Designing a minibinder against a CBS domain-containing protein

The target is a CBS domain-containing protein from Pseudonocardiaceae.

Target sequence: MELATAPVISIDDETDALAALRAMHTNQIRHLPVLSAGSCVGIVSETDLLTGLLTRTRGPLPTCGELCRRPAPSVDERASRAHVARVMRESASDAVVVWSGRHVVGVLTAVDLVRSLVQEGETP

Starting binder: MKFKFFIKSYEDVVSALRKAALEKFSEKEIKSIKNSGEIVEFLREVLDEIFDEMEKNGLDFEFLEN

The predicted pose of the binder on its target:
């Protein structure tokens, strides 16, 4: 996994669902680590945001903090594919936050995991 | 598919998205959105069109958090 190619895109827990969907659109991503006071507290998916946005009919828009999965399903950057799959299954999440020590370095999705398994079969 | 969007506020975006969804899916189907990748994919495309149209017309919503 290439670790230093781009900054991690994350979102604050007080950001509303529409602003978060706009950030996903701008950055061409479908999952965002959710931060509270600079610490990753969860992960939110496009589906989570859309569902929350469309079911809230009055009052303020829901926030990422309200809609995110807590705690953030997480793996170390050196985790095996089997471990990642296990975390996804146990958390019922199609994405995990990837850590290098104390730093969030990215998000790994179920699609990414499947893609990497195909590549493993093609190269030693 | 082309939609005409009259976006003047934050609330207009939500209303436009819901209106477009109801033209293709039933209210029951929309309430079960997490169970259908087809609905999520459609809504994403509509929302992408709304955001692109806002940018074309100079309608930007500021990121409201500090």
């Amino acid at each position: 996994m290439e670790l230093a190619t781009a900054p991690v895109i994350s979102i604050d827990d007080e950001t509303d669902a529409l602003a978060a969907l706009r950030a996903m659109h701008t950055n061409q991503i479908r999952h965002l680590p959710v931060l509270s006071a600079g610490s990753c507290v969860g992960i939110v998916s496009e589906t989570d945001l859309l569902t929350g946005l469309l079911t809230r009919t009055r009052g303020p828009l829901p926030t990422c903090g309200e809609l995110c999965r807590r705690p953030a399903p997480s793996v170390d950057e050196r985790a095996s594919r089997a471990h990642v799959a296990r975390v996804m299954r146990e958390s019922a999440s199609d994405a995990v936050v990837v850590w290098s020590g104390r730093h969030v370095v990215g998000v790994l999705t179920a699609v990414d995991l499947v893609r990497s398994l195909v590549q493993e079969g093609e190269t030693p | 598919m082309k939609f005409k969007f009259f976006i003047k506020s934050y609330e207009d975006v939500v209303s436009a998205l819901r209106k477009a969804a109801l033209e293709k899916f039933s209210e029951k189907e929309i309430k079960s959105i997490k169970n259908s990748g087809e609905i999520v994919e459609f809504l994403r495309e509509v929302l992408d069109e709304i955001f692109d149209e806002m940018e074309k017309n100079g309608l930007d919503f500021e990121f409201l958090e500090n």

All structures and outcomes here come from comparing computed models, and none is measured.

1. Does Leu47→Asn give the starting binder better affinity? Prediction: No, poorer affinity. Leu47, in the binder's third helix, rests against target Leu21, and with asparagine no reliable complex emerges. A polar amide probably suits this greasy spot badly. The starting design remains the current lead.

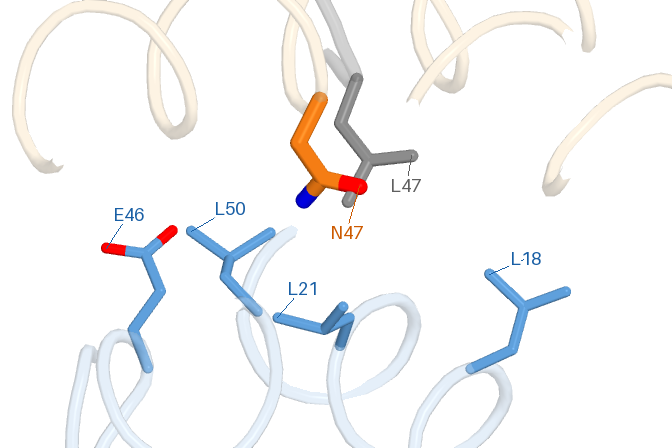
Leu47→Asn, with the old side chain gray, the new one orange, and target Leu18, Leu21, Glu46 and Leu50 blue. These views use one predicted model apiece and draw its polar contacts as dashes; some don't hold up in repeat predictions, and the text doesn't count them.

2. Are Leu17→Gly, Ile33→Val and Asp60→Ile together bad news for binding? Prediction: Yes, bad news. In the current lead, first-helix Leu17 meets target Leu54, while loop residues Ile33 and Asp60 touch target Thr51 and form a salt bridge with target Arg22, respectively. The candidate cannot be placed with confidence, and no single substitution can be blamed.

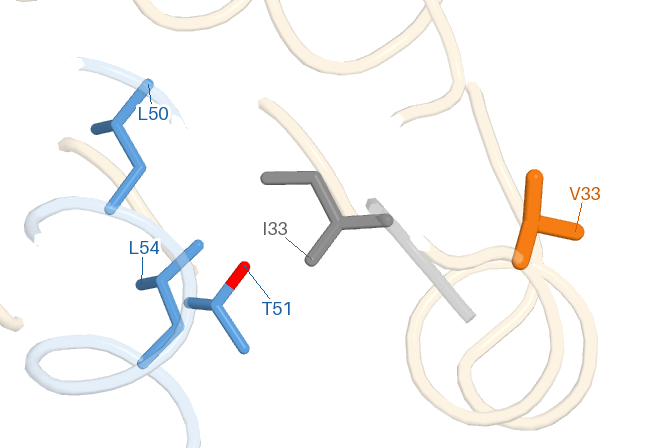
Ile33→Val, overlaid on the earlier pose, with target Leu50, Thr51 and Leu54.

3. Does Leu43→Ala leave binding intact? Prediction: Yes, essentially untouched. This third-helix leucine touches target Leu50 and Leu54, whereas alanine reaches only Leu54. Binder Arg18 loses its hydrogen bond to the target backbone, but binder Val40 picks up Leu50, perhaps compensating. The substitution is not kept.

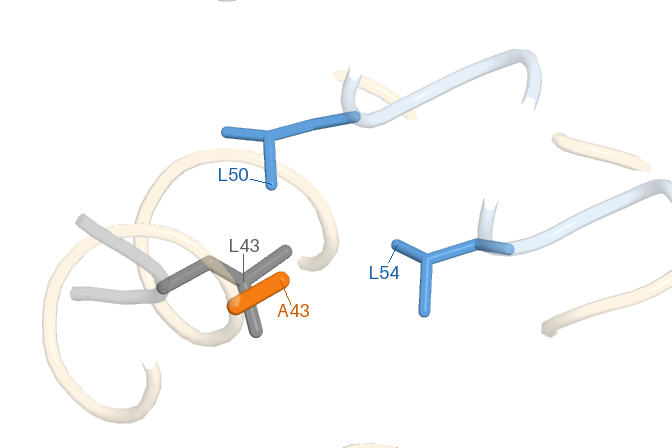
Leu43→Ala beside target Leu50 and Leu54.

4. Do Tyr10→Leu, Leu43→Phe and Leu47→Ile bring a gain in affinity? Prediction: No, they reduce it. The original residues cover a run of target leucines, with first-helix Tyr10 on Leu18 and Leu61. The replacements are all hydrophobic, yet yield no convincing complex, suggesting that shape matters too.

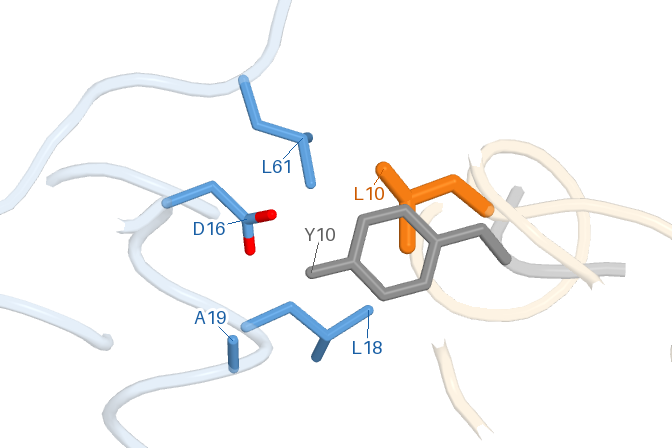
Tyr10→Leu beside target Asp16, Leu18, Ala19 and Leu61.

5. Does Glu65→Asp give better affinity than the current lead has? Prediction: No, about equal affinity. Neither acid makes a lasting target contact from this loop near the binder's end, so shortening it plausibly matters little. Glu65 stays.

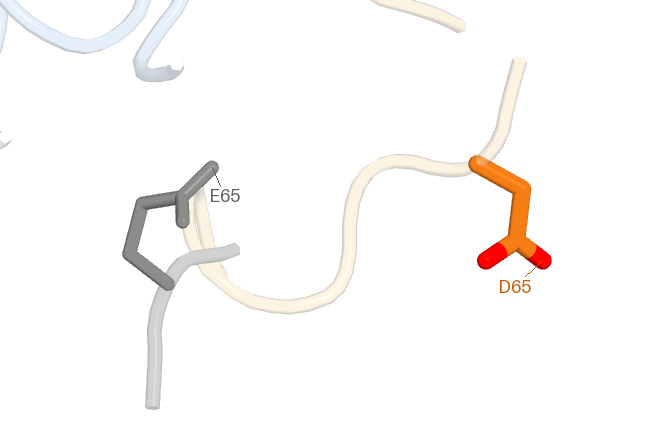
Glu65→Asp, with the old binder overlaid on the new pose and no target residue near enough to draw.

6. May I ask whether Lys34→Arg is bad news for binding? Prediction: No, it's good news. The loop lysine only grazes target Thr47 and Thr51. Arginine lies against target Asp48 and forms a salt bridge with it, while binder Ile33 gains target Leu50. These gains apparently outweigh the nearby positive charge of target Arg69. This candidate becomes the current lead.

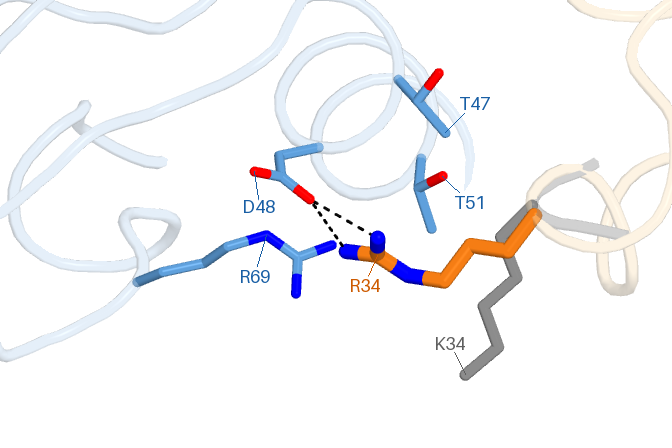
Lys34→Arg among target Thr47, Asp48, Thr51 and Arg69.

7. Does Leu43→Phe alone leave binding intact? Prediction: No, it impairs binding severely. Leucine fits against target Leu50 and Leu54, but phenylalanine leaves the binder without a dependable placement. Since alanine is tolerated here, excess bulk is the likely problem.

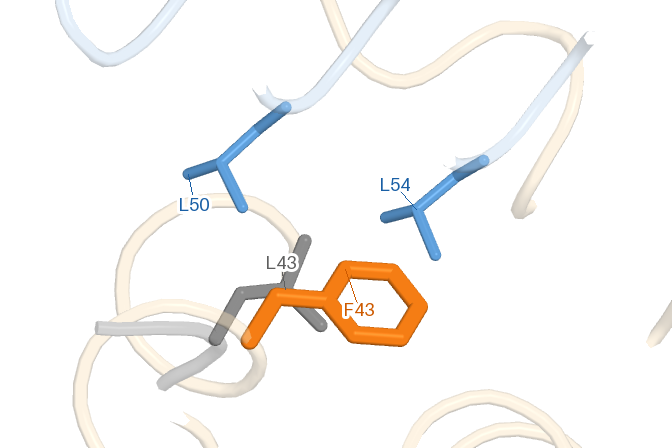
Leu43→Phe beside target Leu50 and Leu54.

8. Is Arg34→Pro a gain-of-affinity substitution? Prediction: No, it reduces affinity. The salt bridge to target Asp48 disappears, and proline offers no stable contact instead. Binder Val14, Leu17 and Ile33 also lose contacts with target leucines, so the rigid ring may disturb more than its own loop.

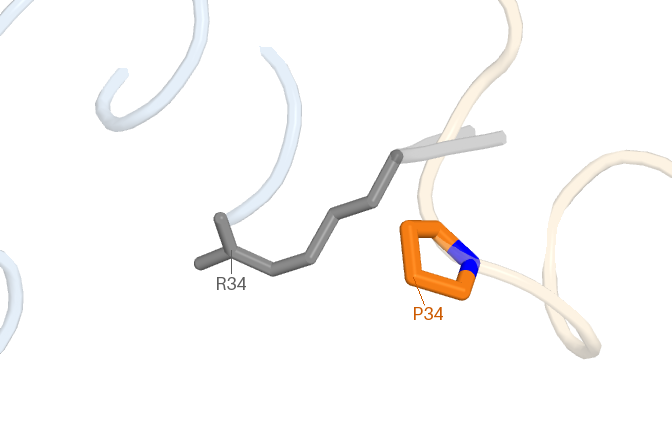
Arg34→Pro, with the old binder overlaid on the new pose and no target residue near enough to draw.

9. Do Val14→Met, Arg44→Lys and Asp52→Leu give better affinity? Prediction: No, far poorer affinity. In the current lead, first-helix Val14 touches target Leu53, while in the third helix Arg44 pairs with target Glu46 and Asp52 hydrogen-bonds to target His25. The candidate has no trustworthy bound arrangement, and the three effects cannot be separated.

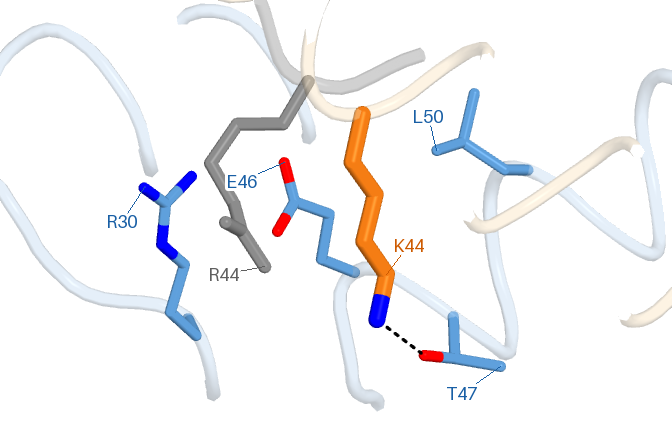
Arg44→Lys among target Arg30, Glu46, Thr47 and Leu50.

10. Is Tyr10→Lys bad news for binding? Prediction: No, it's very good news. Tyrosine here leans on target Leu18. Lysine keeps that contact, reaches target Leu61 and forms a salt bridge with target Asp16. Its hydrocarbon stem and charged tip seem well matched to leucines beside an acid. Elsewhere, binder Arg18 hydrogen-bonds to the backbone of target Arg56, and binder Glu55 pairs with target Arg22. Lys10 is carried forward.

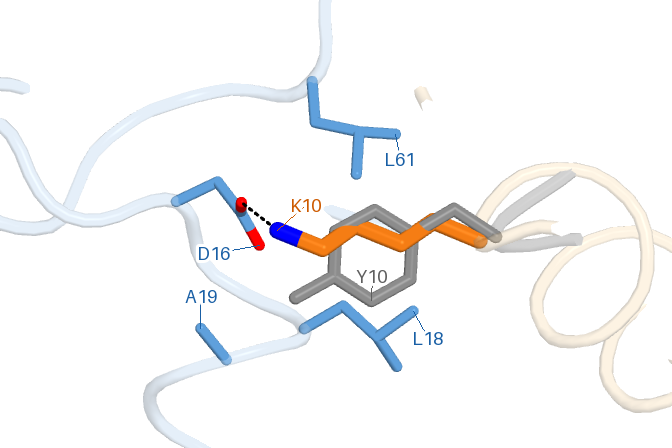
Tyr10→Lys beside target Asp16, Leu18, Ala19 and Leu61.

11. Do Glu11→Lys, Val13→Ile and Asn66→Gln leave binding intact? Prediction: Yes, and they improve it. In the first helix, Glu11 has no regular partner, whereas Lys11 hydrogen-bonds to the backbone of target Gly59 and lies against target Leu61. Ile13 touches target Leu18 as valine does, and terminal Gln66 merely brushes the target. Some contacts lapse, including the bond to target Arg56. Lys11 may help, but is never tested alone. All three join the current lead.

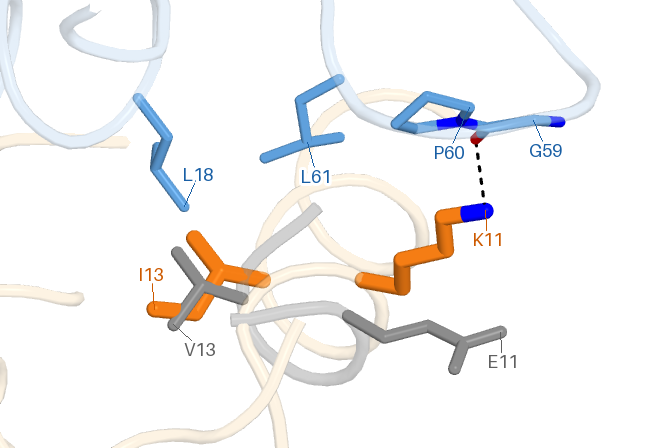
Glu11→Lys and Val13→Ile with target Leu18, Gly59, Pro60 and Leu61.

12. Do Arg44→Ala, Glu55→Phe and Phe61→Tyr bring a gain in affinity? Prediction: No, they reduce it. Alanine gives up the salt bridge to target Glu46, and third-helix Phe55 loses glutamate's faint contact with target Arg22. Loop residue Tyr61 keeps phenylalanine's contacts and adds a hydrogen bond to the backbone of target Ala19. The lost bridge is a plausible but unproven cause.

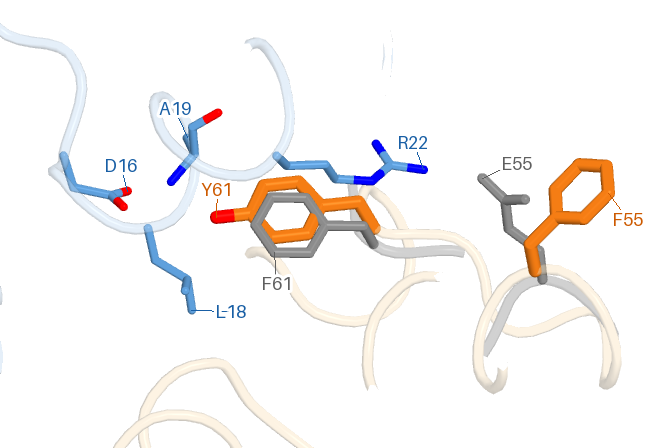
Phe61→Tyr and Glu55→Phe with target Asp16, Leu18, Ala19 and Arg22.

13. Do Leu17→Val, Asp52→Asn and Phe61→Met give better affinity? Prediction: No, about equal affinity. Each keeps its target partners: Val17 touches Leu54, Asn52 hydrogen-bonds to His25, and Met61 covers Leu18, Ala19 and Arg22. Similar chemistry seems to do the same job, and the current lead stands.

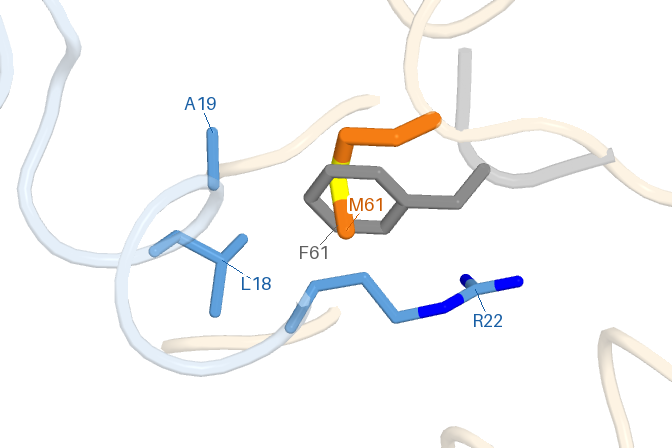
Phe61→Met beside target Leu18, Ala19 and Arg22.

14. May I ask whether Val40→Met, Arg44→Asp and Glu55→Asp are bad news for binding? Prediction: Yes, very bad news. All lie in the third helix. Met40 adds target Leu50 to valine's contact with Thr47, and Asp55 forms a salt bridge with target Arg22. Asp44 pairs with target Arg30 but puts negative charge beside arginine's former partner, Glu46. That repulsion may outweigh the gains, though binder Lys11 also loses its hydrogen bond.

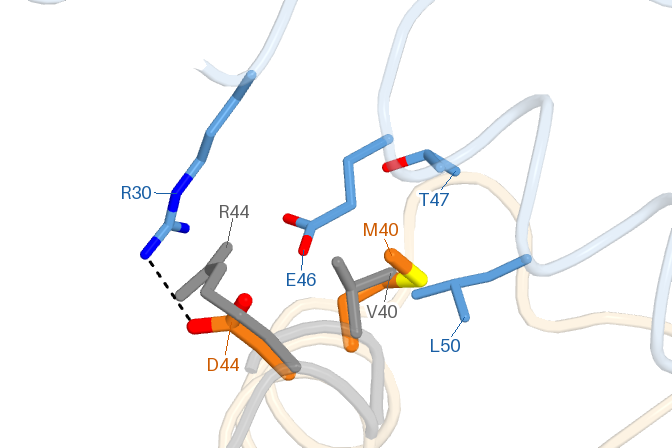
Arg44→Asp and Val40→Met among target Arg30, Glu46, Thr47 and Leu50.

15. Does Val14→Leu leave binding intact? Prediction: No, it impairs binding. Valine now only skims the target, while leucine presses on target Leu53 and Leu61. Despite some gains elsewhere, binder Lys11, Arg34 and Leu43 lose their respective contacts with target Gly59, Thr51 and Leu50. The larger side chain may nudge the binder out of position.

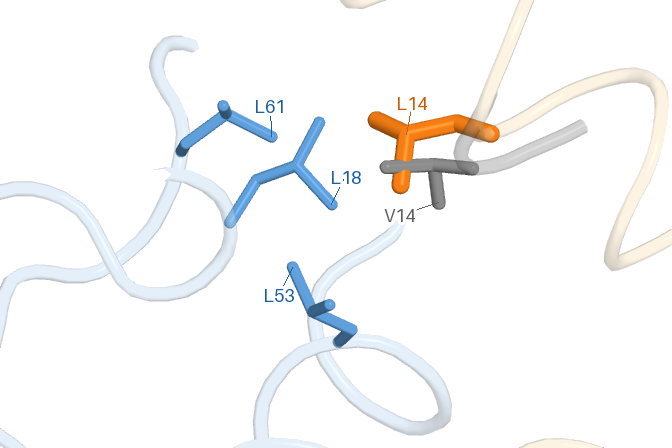
Val14→Leu beside target Leu18, Leu53 and Leu61.

16. Is the binder's Asp48→Glu a gain-of-affinity substitution? Prediction: No, affinity is about unchanged. This third-helix residue still touches target His25 but loses its hydrogen bond to it, while binder Ile33 regains target Leu50. The bond seems dispensable or compensated, and the substitution is not kept.

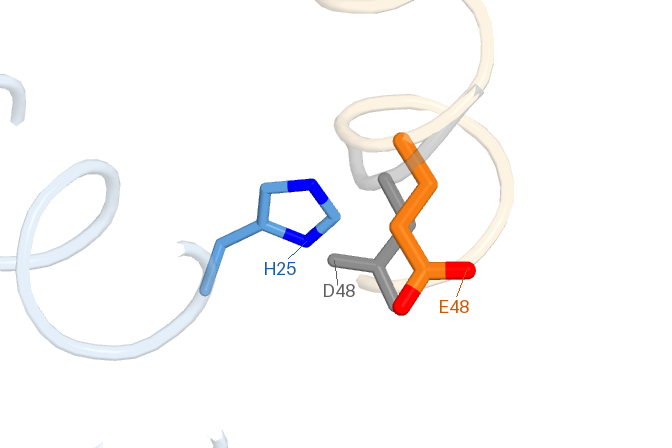
Binder Asp48→Glu beside target His25.

17. Does Lys10→Tyr give better affinity than the current lead has? Prediction: No, far poorer affinity. Tyrosine still covers target Leu18 and Leu61, but offers target Asp16 a hydrogen bond in place of a salt bridge. Binder Lys11 also loses its bond to target Gly59. This reversal supports the idea that positive charge matters at position 10.

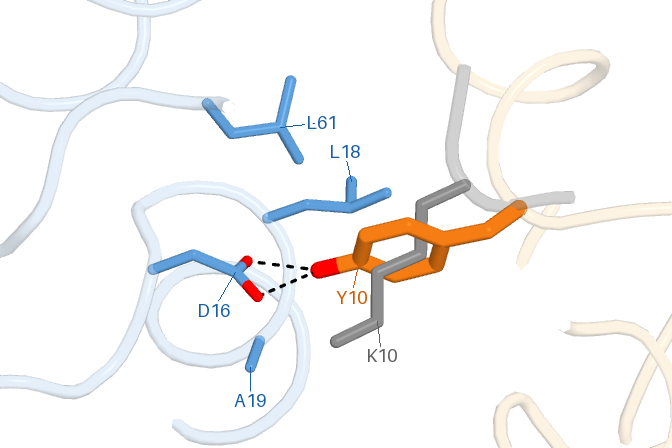
Lys10→Tyr beside target Asp16, Leu18, Ala19 and Leu61.

18. Are Lys11→Arg, Leu43→Trp and Phe61→Tyr bad news for binding? Prediction: Yes, very bad news. Arg11 preserves lysine's contacts, and Tyr61 again adds a bond to target Ala19. Trp43 keeps target Leu54 but loses Leu50. Alanine loses that contact harmlessly, so bulk is the likelier trouble, although this candidate does not isolate it.

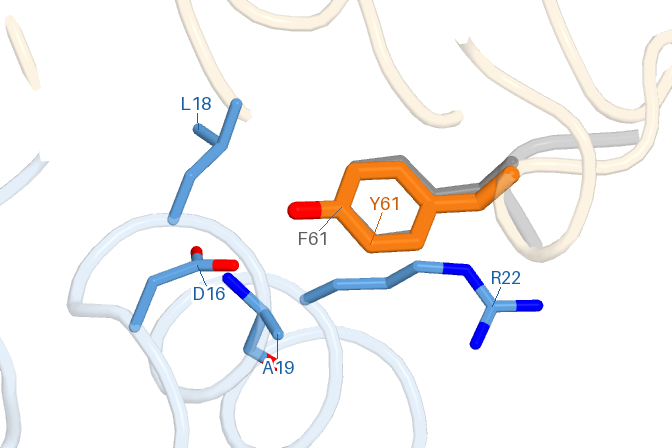
Phe61→Tyr beside target Asp16, Leu18, Ala19 and Arg22.

The best design is candidate 11, carrying Tyr10→Lys, Glu11→Lys, Val13→Ile, Lys34→Arg and Asn66→Gln. Its interface is modelled with confidence, and it is predicted to bind far better than the start.

Final binder: MKFKFFIKSKKDIVSALRKAALEKFSEKEIKSIRNSGEIVEFLREVLDEIFDEMEKNGLDFEFLEQ

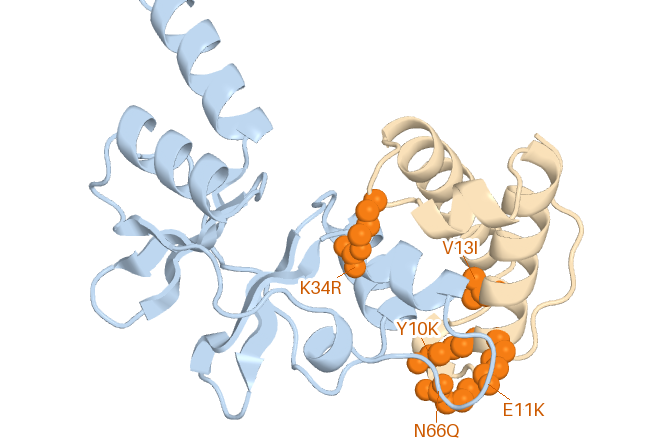
The final complex, with the target pale blue, the binder pale orange and side chains that differ from the start as orange spheres.

What, then, does this target want? The predictions favor positive side chains facing its acids: above all binder Lys10 at target Asp16, then binder Arg34 at target Asp48. Binder Arg44 at target Glu46 and binder Lys11 at the backbone of target Gly59 also look useful, though they change only alongside other substitutions.

The predictions also favor hydrophobic cover for the target's leucines, supplied by binder Ile13, Leu17, Ile30, Leu43, Leu47, Phe51 and Phe61, with polar partners for target His25 at binder positions 48 and 52. On the binder, they argue against aromatic bulk at 43, asparagine at 47, leucine at 14, proline at 34, tyrosine at 10 and, less certainly, any replacement of Arg44.